# Side-chain changes in a nanobody designed against a Xanthomonadaceae monooxygenase

## The starting design

The starting design was a 125-residue nanobody set against strands and neighbouring helices of an antibiotic biosynthesis monooxygenase from Xanthomonadaceae. All structures and outcomes came from computation, with no experimental measurement.

Target sequence: MYGLIGSFKAAAEQREALLAILLENVSGMPGCLAYVVAEDPDDPDGIWITEVWDSADSHKASLAIPTVKDAIARAMPLIAGFGQRTETRPVGGLGLQAGA

Starting nanobody, numbered sequentially: EVQLLESGGGEVQPGGSLRLSCAASGFTFSDYYMSWYRQAPGKQREWVSTIKVGGTTYYAESVKGRFTISRDNAKNTLYLQMSSLRAEDTAVYYCAKYDDDSAGSLWDIDELFYWGQGTLVTVKP

The two are predicted to dock like this:
Amino acid sequence: MYGLIGSFKAAAEQREALLAILLENVSGMPGCLAYVVAEDPDDPDGIWITEVWDSADSHKASLAIPTVKDAIARAMPLIAGFGQRTETRPVGGLGLQAGA
Amino acid sequence: EVQLLESGGGEVQPGGSLRLSCAASGFTFSDYYMSWYRQAPGKQREWVSTIKVGGTTYYAESVKGRFTISRDNAKNTLYLQMSSLRAEDTAVYYCAKYDDDSAGSLWDIDELFYWGQGTLVTVKP
Repeated sequence: MYGLIGSFKAAAEQREALLAILLENVSGMPGCLAYVVAEDPDDPDGIWITEVWDSADSHKASLAIPTVKDAIARAMPLIAGFGQRTETRPVGGLGLQAGA
Repeated sequence: EVQLLESGGGEVQPGGSLRLSCAASGFTFSDYYMSWYRQAPGKQREWVSTIKVGGTTYYAESVKGRFTISRDNAKNTLYLQMSSLRAEDTAVYYCAKYDDDSAGSLWDIDELFYWGQGTLVTVKP
């Protein structure tokens, strides 16, 4: 399994709009086992994302999906800056399964 | 052909000031928001500031009130005016332009942006 955890800061007053874009494509991503988008409780502009994929190749393939590429392009002007970015090697957990 | 060239780095005493410049070419500069990042030894690149196409500016909390980002669209140049410099501001400073054709993820900013070569800022103890 291939894991990604990271944060970024939305442009002022754009966090809600950015969250909506990040949540558009939560279904139909082959190999995605978990995709969680969260607000940072300590930063009104902060967003955290946690992802788990069955492989790094599945994650890379998702970036070629037209709706994912479009969402990234629309998200970029709403991001003021990038925070932490960490790759992990998940070994298991509750709820790690492609949609119901 | 996107090219970004940072300049204006150097050594400075605590409390001092420097002005960084980034000369841009190979794209329509006025159509893009521009950012500054920095990288201290042994650390990830850290976001510093962004200026949007309309001129709205954003700053990391660690530099707010001390740094001012600006741009001159007629000269295709991005600026960072730094003041009240501290030892923790020591880093290589990079300007960044979003790569519209990037195949990168939001997790790999090295692939999402075009980067300059960087300019070293050293704040003496």

In the binder's CDR3, Trp107 lay against the target's strands, while Leu106, Ile109, Leu112 and Phe113 gathered around target Phe82. CDR1 and CDR2 hydrogen-bonded to the target backbone at Met76, Pro77 and Ala80. In the framework, Trp47 covered target Lys9, Ala80 and Gly81, and Gln44 and Arg45 hydrogen-bonded to target Arg85.

Each round altered the parent sequence, meaning the best design so far.

## Round 1: Tyr33 to Asn

Binder Tyr33, in CDR1, hydrogen-bonded to the backbone of target Met76. With Asn, predicted binding was essentially unchanged, and the parent sequence stayed. Asn made no lasting contact, suggesting that the bond was dispensable.

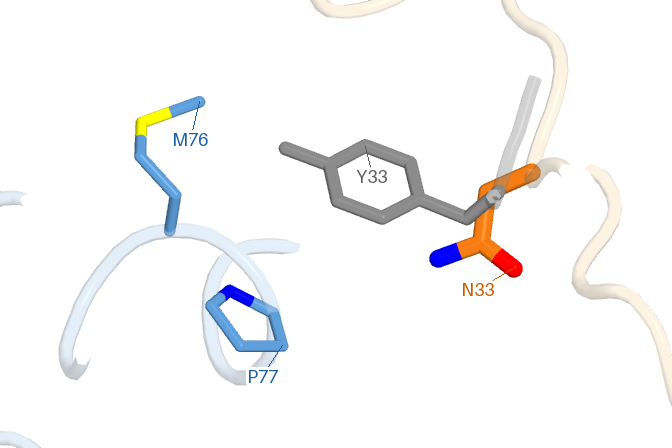
Tyr33 to Asn near target Met76 and Pro77, with the old side chain gray, the new one orange and target residues blue. The close-ups each come from a single predicted structure, whose polar contacts are dashed; the text goes by what most predictions agree on, which may be fewer bonds.

## Round 2: Tyr98 to Phe

Binder Tyr98, in CDR3, rested on target Met76. Phe was predicted to be tolerated, without gain, and was not kept. It held the same contact, so the hydroxyl apparently contributed little.

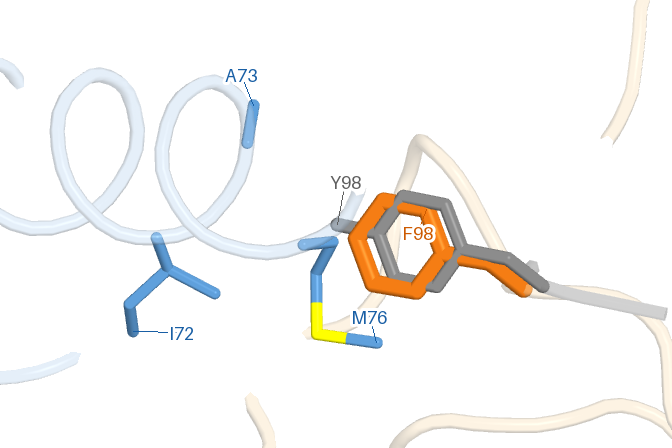
Tyr98 to Phe beside target Ile72, Ala73 and Met76.

## Round 3: Tyr58 to Gly

In the binder's CDR2, Tyr58 covered target Ala11, Ala12 and Ala80. The Gly variant ranked worse and was dropped. It could not be placed reliably, but removing the ring probably left these small nonpolar residues uncovered.

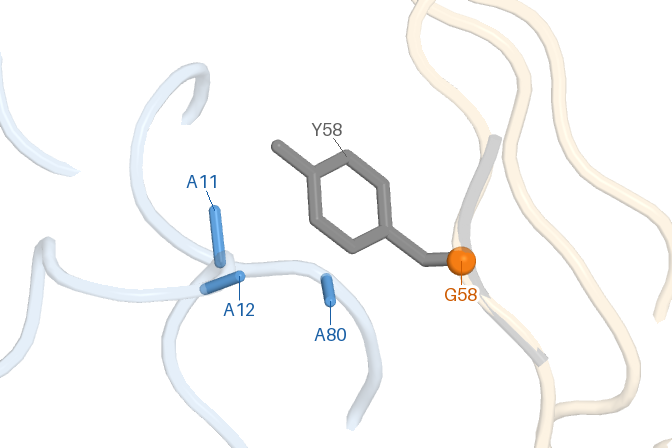
Tyr58 to Gly, overlaid on the parent's pose, with target Ala11, Ala12 and Ala80.

## Round 4: Tyr98 to Trp

Binder Tyr98 touched only Met76 on the target helix. The Trp variant was predicted to bind better and became the parent sequence. Its larger ring spanned target Ala73, Met76 and Pro77, probably burying helix surface that neither Tyr nor Phe covered.

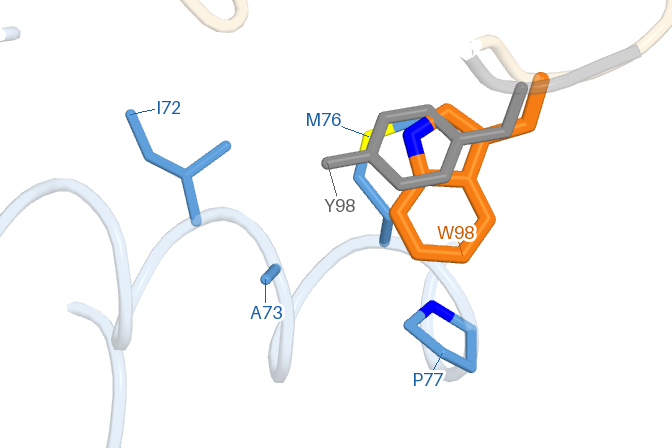
Tyr98 to Trp beside target Ile72, Ala73, Met76 and Pro77.

## Round 5: Gly104 to Met

Binder Gly104, in CDR3, only grazed target Leu63 and Ile72. Met reduced predicted binding and was not kept. It made no closer contact, while binder Lys52 lost a hydrogen bond to the backbone of target Ile79. The loop may have depended on glycine's flexibility.

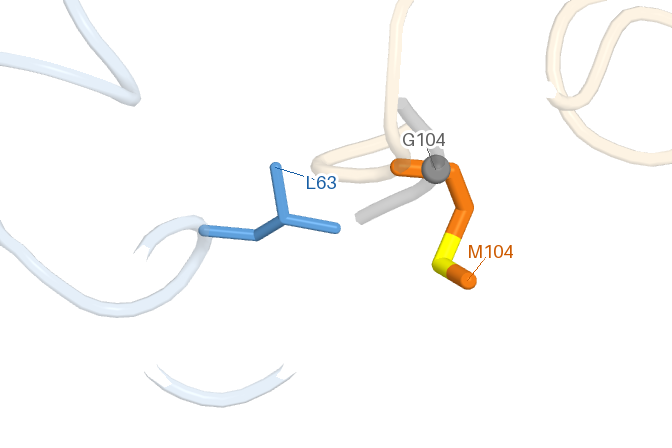
Gly104 to Met near target Leu63.

## Round 6: Tyr33 to Trp and Thr56 to Asn

Binder Tyr33 lay against target Met76 and bonded to its backbone, while Thr56, in CDR2, had no stable target contact. Together the changes were predicted to be advantageous, and both entered the parent sequence.

Trp33 touched Met76 without the hydrogen bond, Asn56 stayed free of the target, and binder Leu106 also reached Met76. Better burial of the methionine was plausible, but neither change could be credited alone.

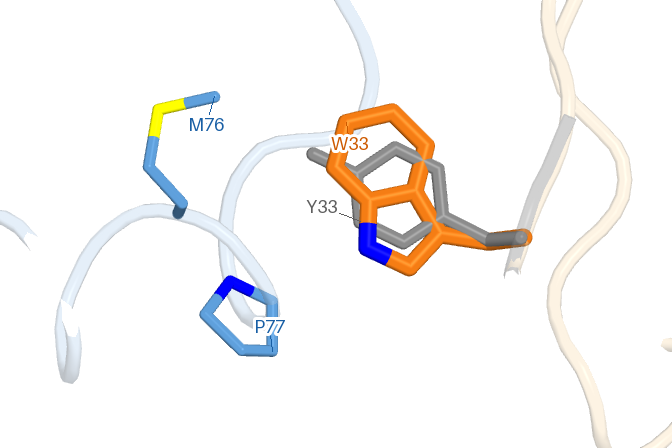
Tyr33 to Trp beside target Met76 and Pro77.

## Round 7: Trp107 to Phe

Binder Trp107 contacted target Leu4, Gly6, Phe8, Ile49 and Glu51, and hydrogen-bonded to the glutamate. The Phe variant ranked better and became the parent sequence.

Phe gave up that bond and the Phe8 contact but added target Ile5. A smaller, nonpolar ring may have fitted this largely hydrophobic surface more easily. An interface hydrogen bond does not always repay the cost of stripping water from its partners.

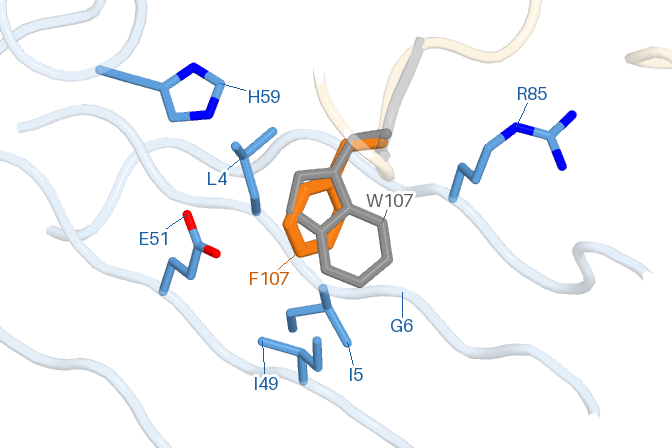
Trp107 to Phe among target Leu4, Ile5, Gly6, Ile49 and Glu51.

## Round 8: Phe113 to Asn

Binder Phe113 bridged target Met76, on a helix, and Phe82, on a strand. Asn was predicted to be severely damaging and was discarded. No dependable pose emerged, but a small amide probably could not replace a ring between two hydrophobic side chains.

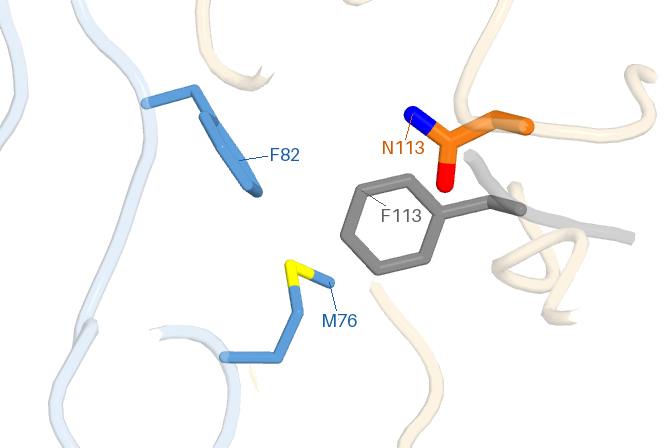
Phe113 to Asn with target Met76 and Phe82.

## Round 9: Leu112 to Trp

Binder Leu112 also touched target Met76 and Phe82. The Trp variant ranked far worse, so Leu stayed. Trp exchanged Phe82 for target Ile72, and binder Trp33, Trp98 and Ser105 lost their respective contacts with target Met76, Ala73 and Leu63. The added bulk seemed to unsettle the surrounding packing.

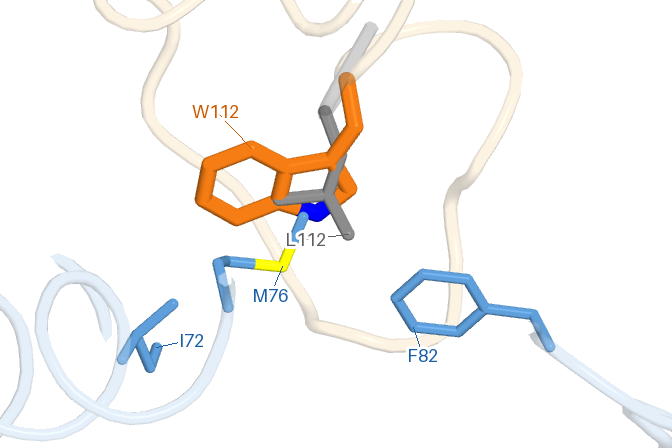
Leu112 to Trp near target Ile72, Met76 and Phe82.

## Round 10: Leu106 to Pro

Binder Leu106 sat against target Phe8 and Phe82. Pro sharply reduced predicted binding and was rejected. It touched target Ile72 instead of either ring, and binder Phe113 lost target Met76. Proline's short reach and constrained backbone probably reshaped CDR3.

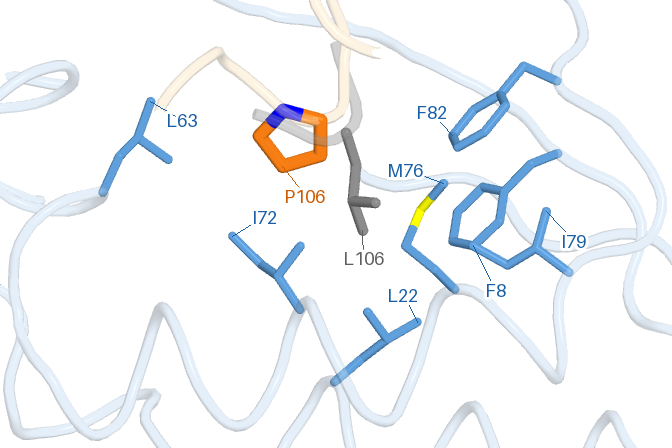
Leu106 to Pro with surrounding target residues, including Phe8, Ile72 and Phe82.

## Round 11: Lys52 to Trp

Binder Lys52, in CDR2, hydrogen-bonded to the backbone of target Pro77 and Ile79. The Trp variant was predicted to bind much worse, and Lys remained. Trp leaned on target Ala11 and Pro77 but made neither bond. Carbonyls exposed at a helix end probably suited lysine's charged amino group better than a ring.

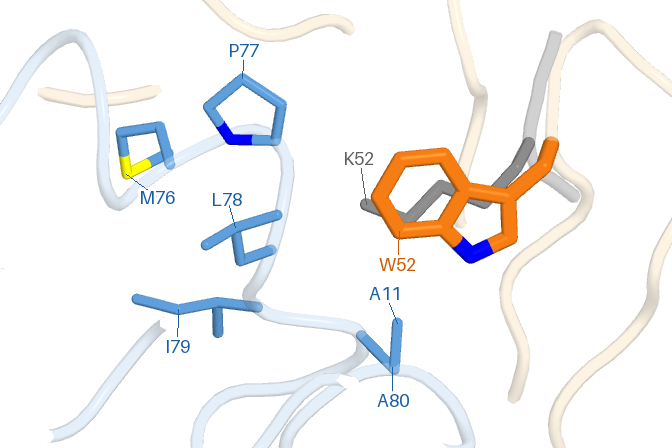
Lys52 to Trp near target Ala11 and Met76 through Ala80.

## Round 12: Ser35 to Ile and Phe107 to Tyr

Binder Ser35, in CDR1, lightly brushed target Ala80, while Phe107 covered target Leu4, Ile5, Gly6, Ile49 and Glu51. The pair ranked worse and was dropped.

Ile35 found no steady partner. Tyr107 traded target Ile49 for Phe8 and hydrogen-bonded to target Glu51 and, through its own backbone, Arg85. Binder Tyr37 and Leu106 both lost contact with target Phe82. This round alone could not apportion the effect between the changes.

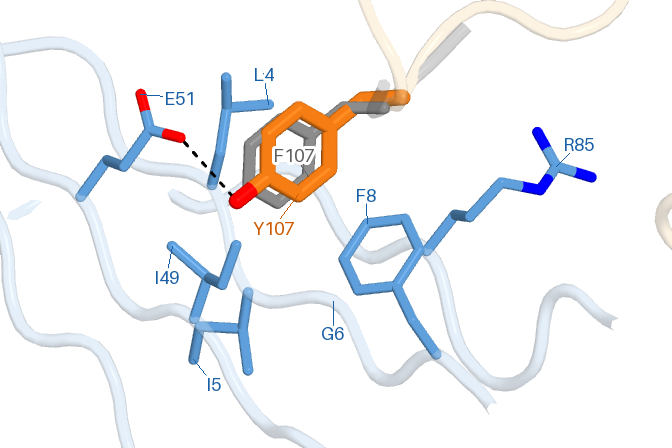
Phe107 to Tyr among target Leu4, Phe8, Ile49, Glu51 and Arg85.

## Round 13: Leu112 to Val

Binder Leu112 lay across target Met76 and Phe82. Val greatly reduced predicted binding and was not kept. The variant's placement was uncertain, but since both smaller Val and larger Trp fared badly, the site probably required leucine's particular shape.

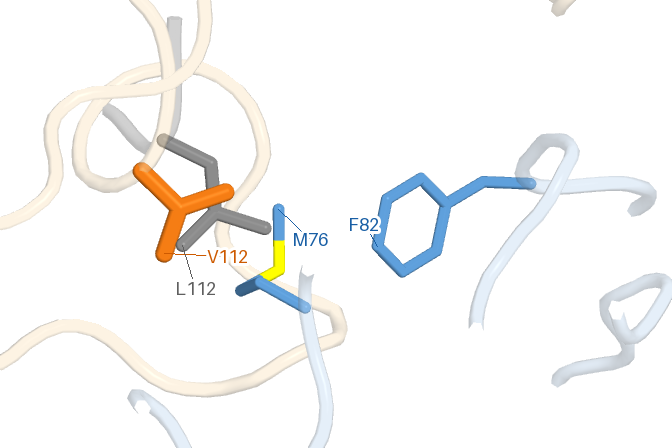
Leu112 to Val with target Met76 and Phe82.

## Round 14: Phe107 to Tyr

Binder Phe107 met the target's strands and touched Glu51 without a hydrogen bond. Tyr alone was predicted to be damaging, so Phe stayed. Tyr kept the same packing partners and bonded to Glu51, suggesting that burying its hydroxyl cost more than the bond returned. Binder Lys64 also came near the like-charged target Lys9, although this had accompanied an improvement in round 6.

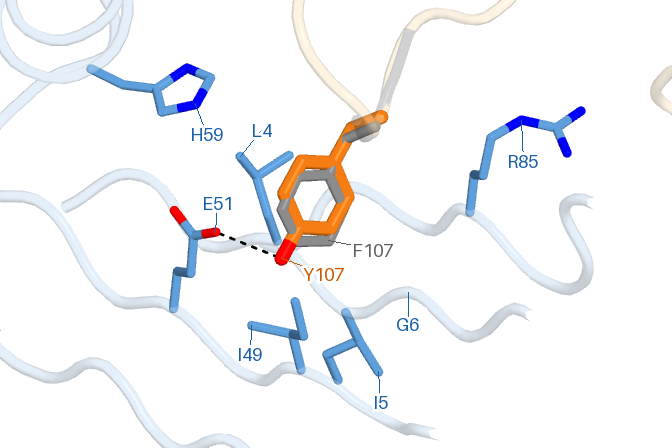
Phe107 to Tyr among target Leu4, Ile5, Gly6, Ile49 and Glu51.

## Round 15: Ser105 to Glu and Phe107 to His

In the binder's CDR3, Ser105 touched target Leu63, and Phe107 occupied the strand patch beside target Glu51. The double variant was predicted to bind worse and was set aside.

Glu105 contacted target His59 and Leu63 but brought its negative charge close to Glu51. His107 lost target Ile5 and bonded to Glu51 and, through its backbone, target Arg85. Charge repulsion, the more polar ring or both could have been responsible.

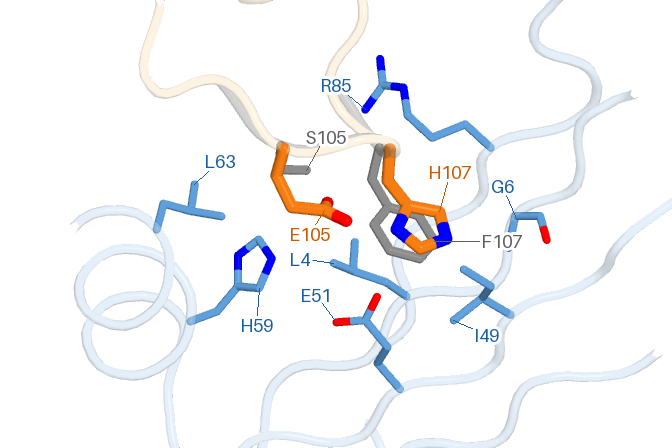
Ser105 to Glu and Phe107 to His near target Glu51, His59, Leu63 and Arg85.

## Round 16: Trp98 to Ile

Binder Trp98 spanned target Ala73, Met76 and Pro77. The Ile variant ranked far worse, and Trp was retained. Ile reached only Met76, suggesting that hydrophobicity could not substitute for a broad, flat ring.

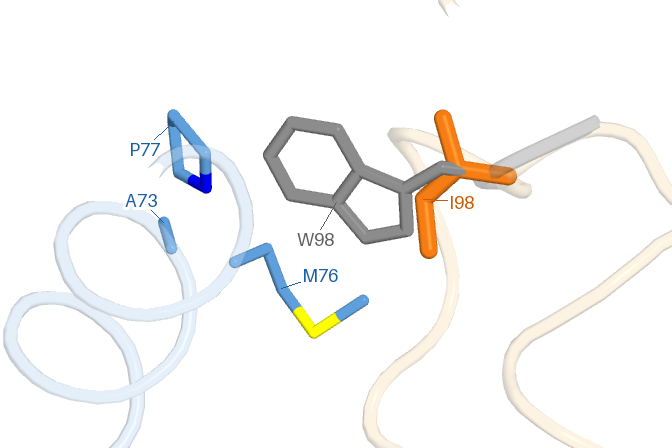
Trp98 to Ile beside target Ala73, Met76 and Pro77.

## The final design

The best design, from round 7, combined Tyr33 to Trp, Thr56 to Asn, Tyr98 to Trp and Trp107 to Phe. It ranked far better than the start, and its interface was predicted with confidence.

Final sequence: EVQLLESGGGEVQPGGSLRLSCAASGFTFSDYWMSWYRQAPGKQREWVSTIKVGGNTYYAESVKGRFTISRDNAKNTLYLQMSSLRAEDTAVYYCAKWDDDSAGSLFDIDELFYWGQGTLVTVKP

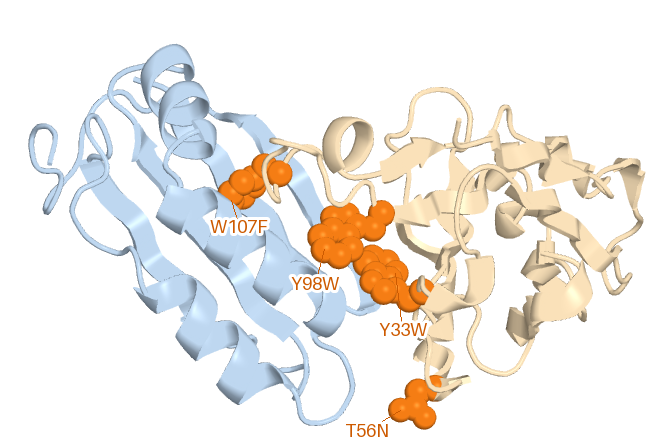
The final complex, with the target pale blue, the binder pale orange and side chains that differ from the start as orange spheres.

## What this target wanted from a binder

The predictions favored closely fitted hydrophobic side chains in the binder's CDR3: a broad Trp at 98 along the target helix, Leu at 106 against target Phe8 and Phe82, and Leu at 112 with Phe at 113 across target Met76 and Phe82. At 107, they preferred Phe to rings that hydrogen-bonded to target Glu51.

Elsewhere in the binder, they favored Lys52 for bonding to the target backbone and Tyr58 for covering the alanine patch. Trp33 and Asn56 were supported only as a pair, and the framework contacts were never varied directly.

The predictions argued against resizing binder Leu112, removing the rings at 58, 98 or 113, and placing Trp at 52, Met at 104 or Pro at 106. Less certainly, they disfavored a negative charge near target Glu51.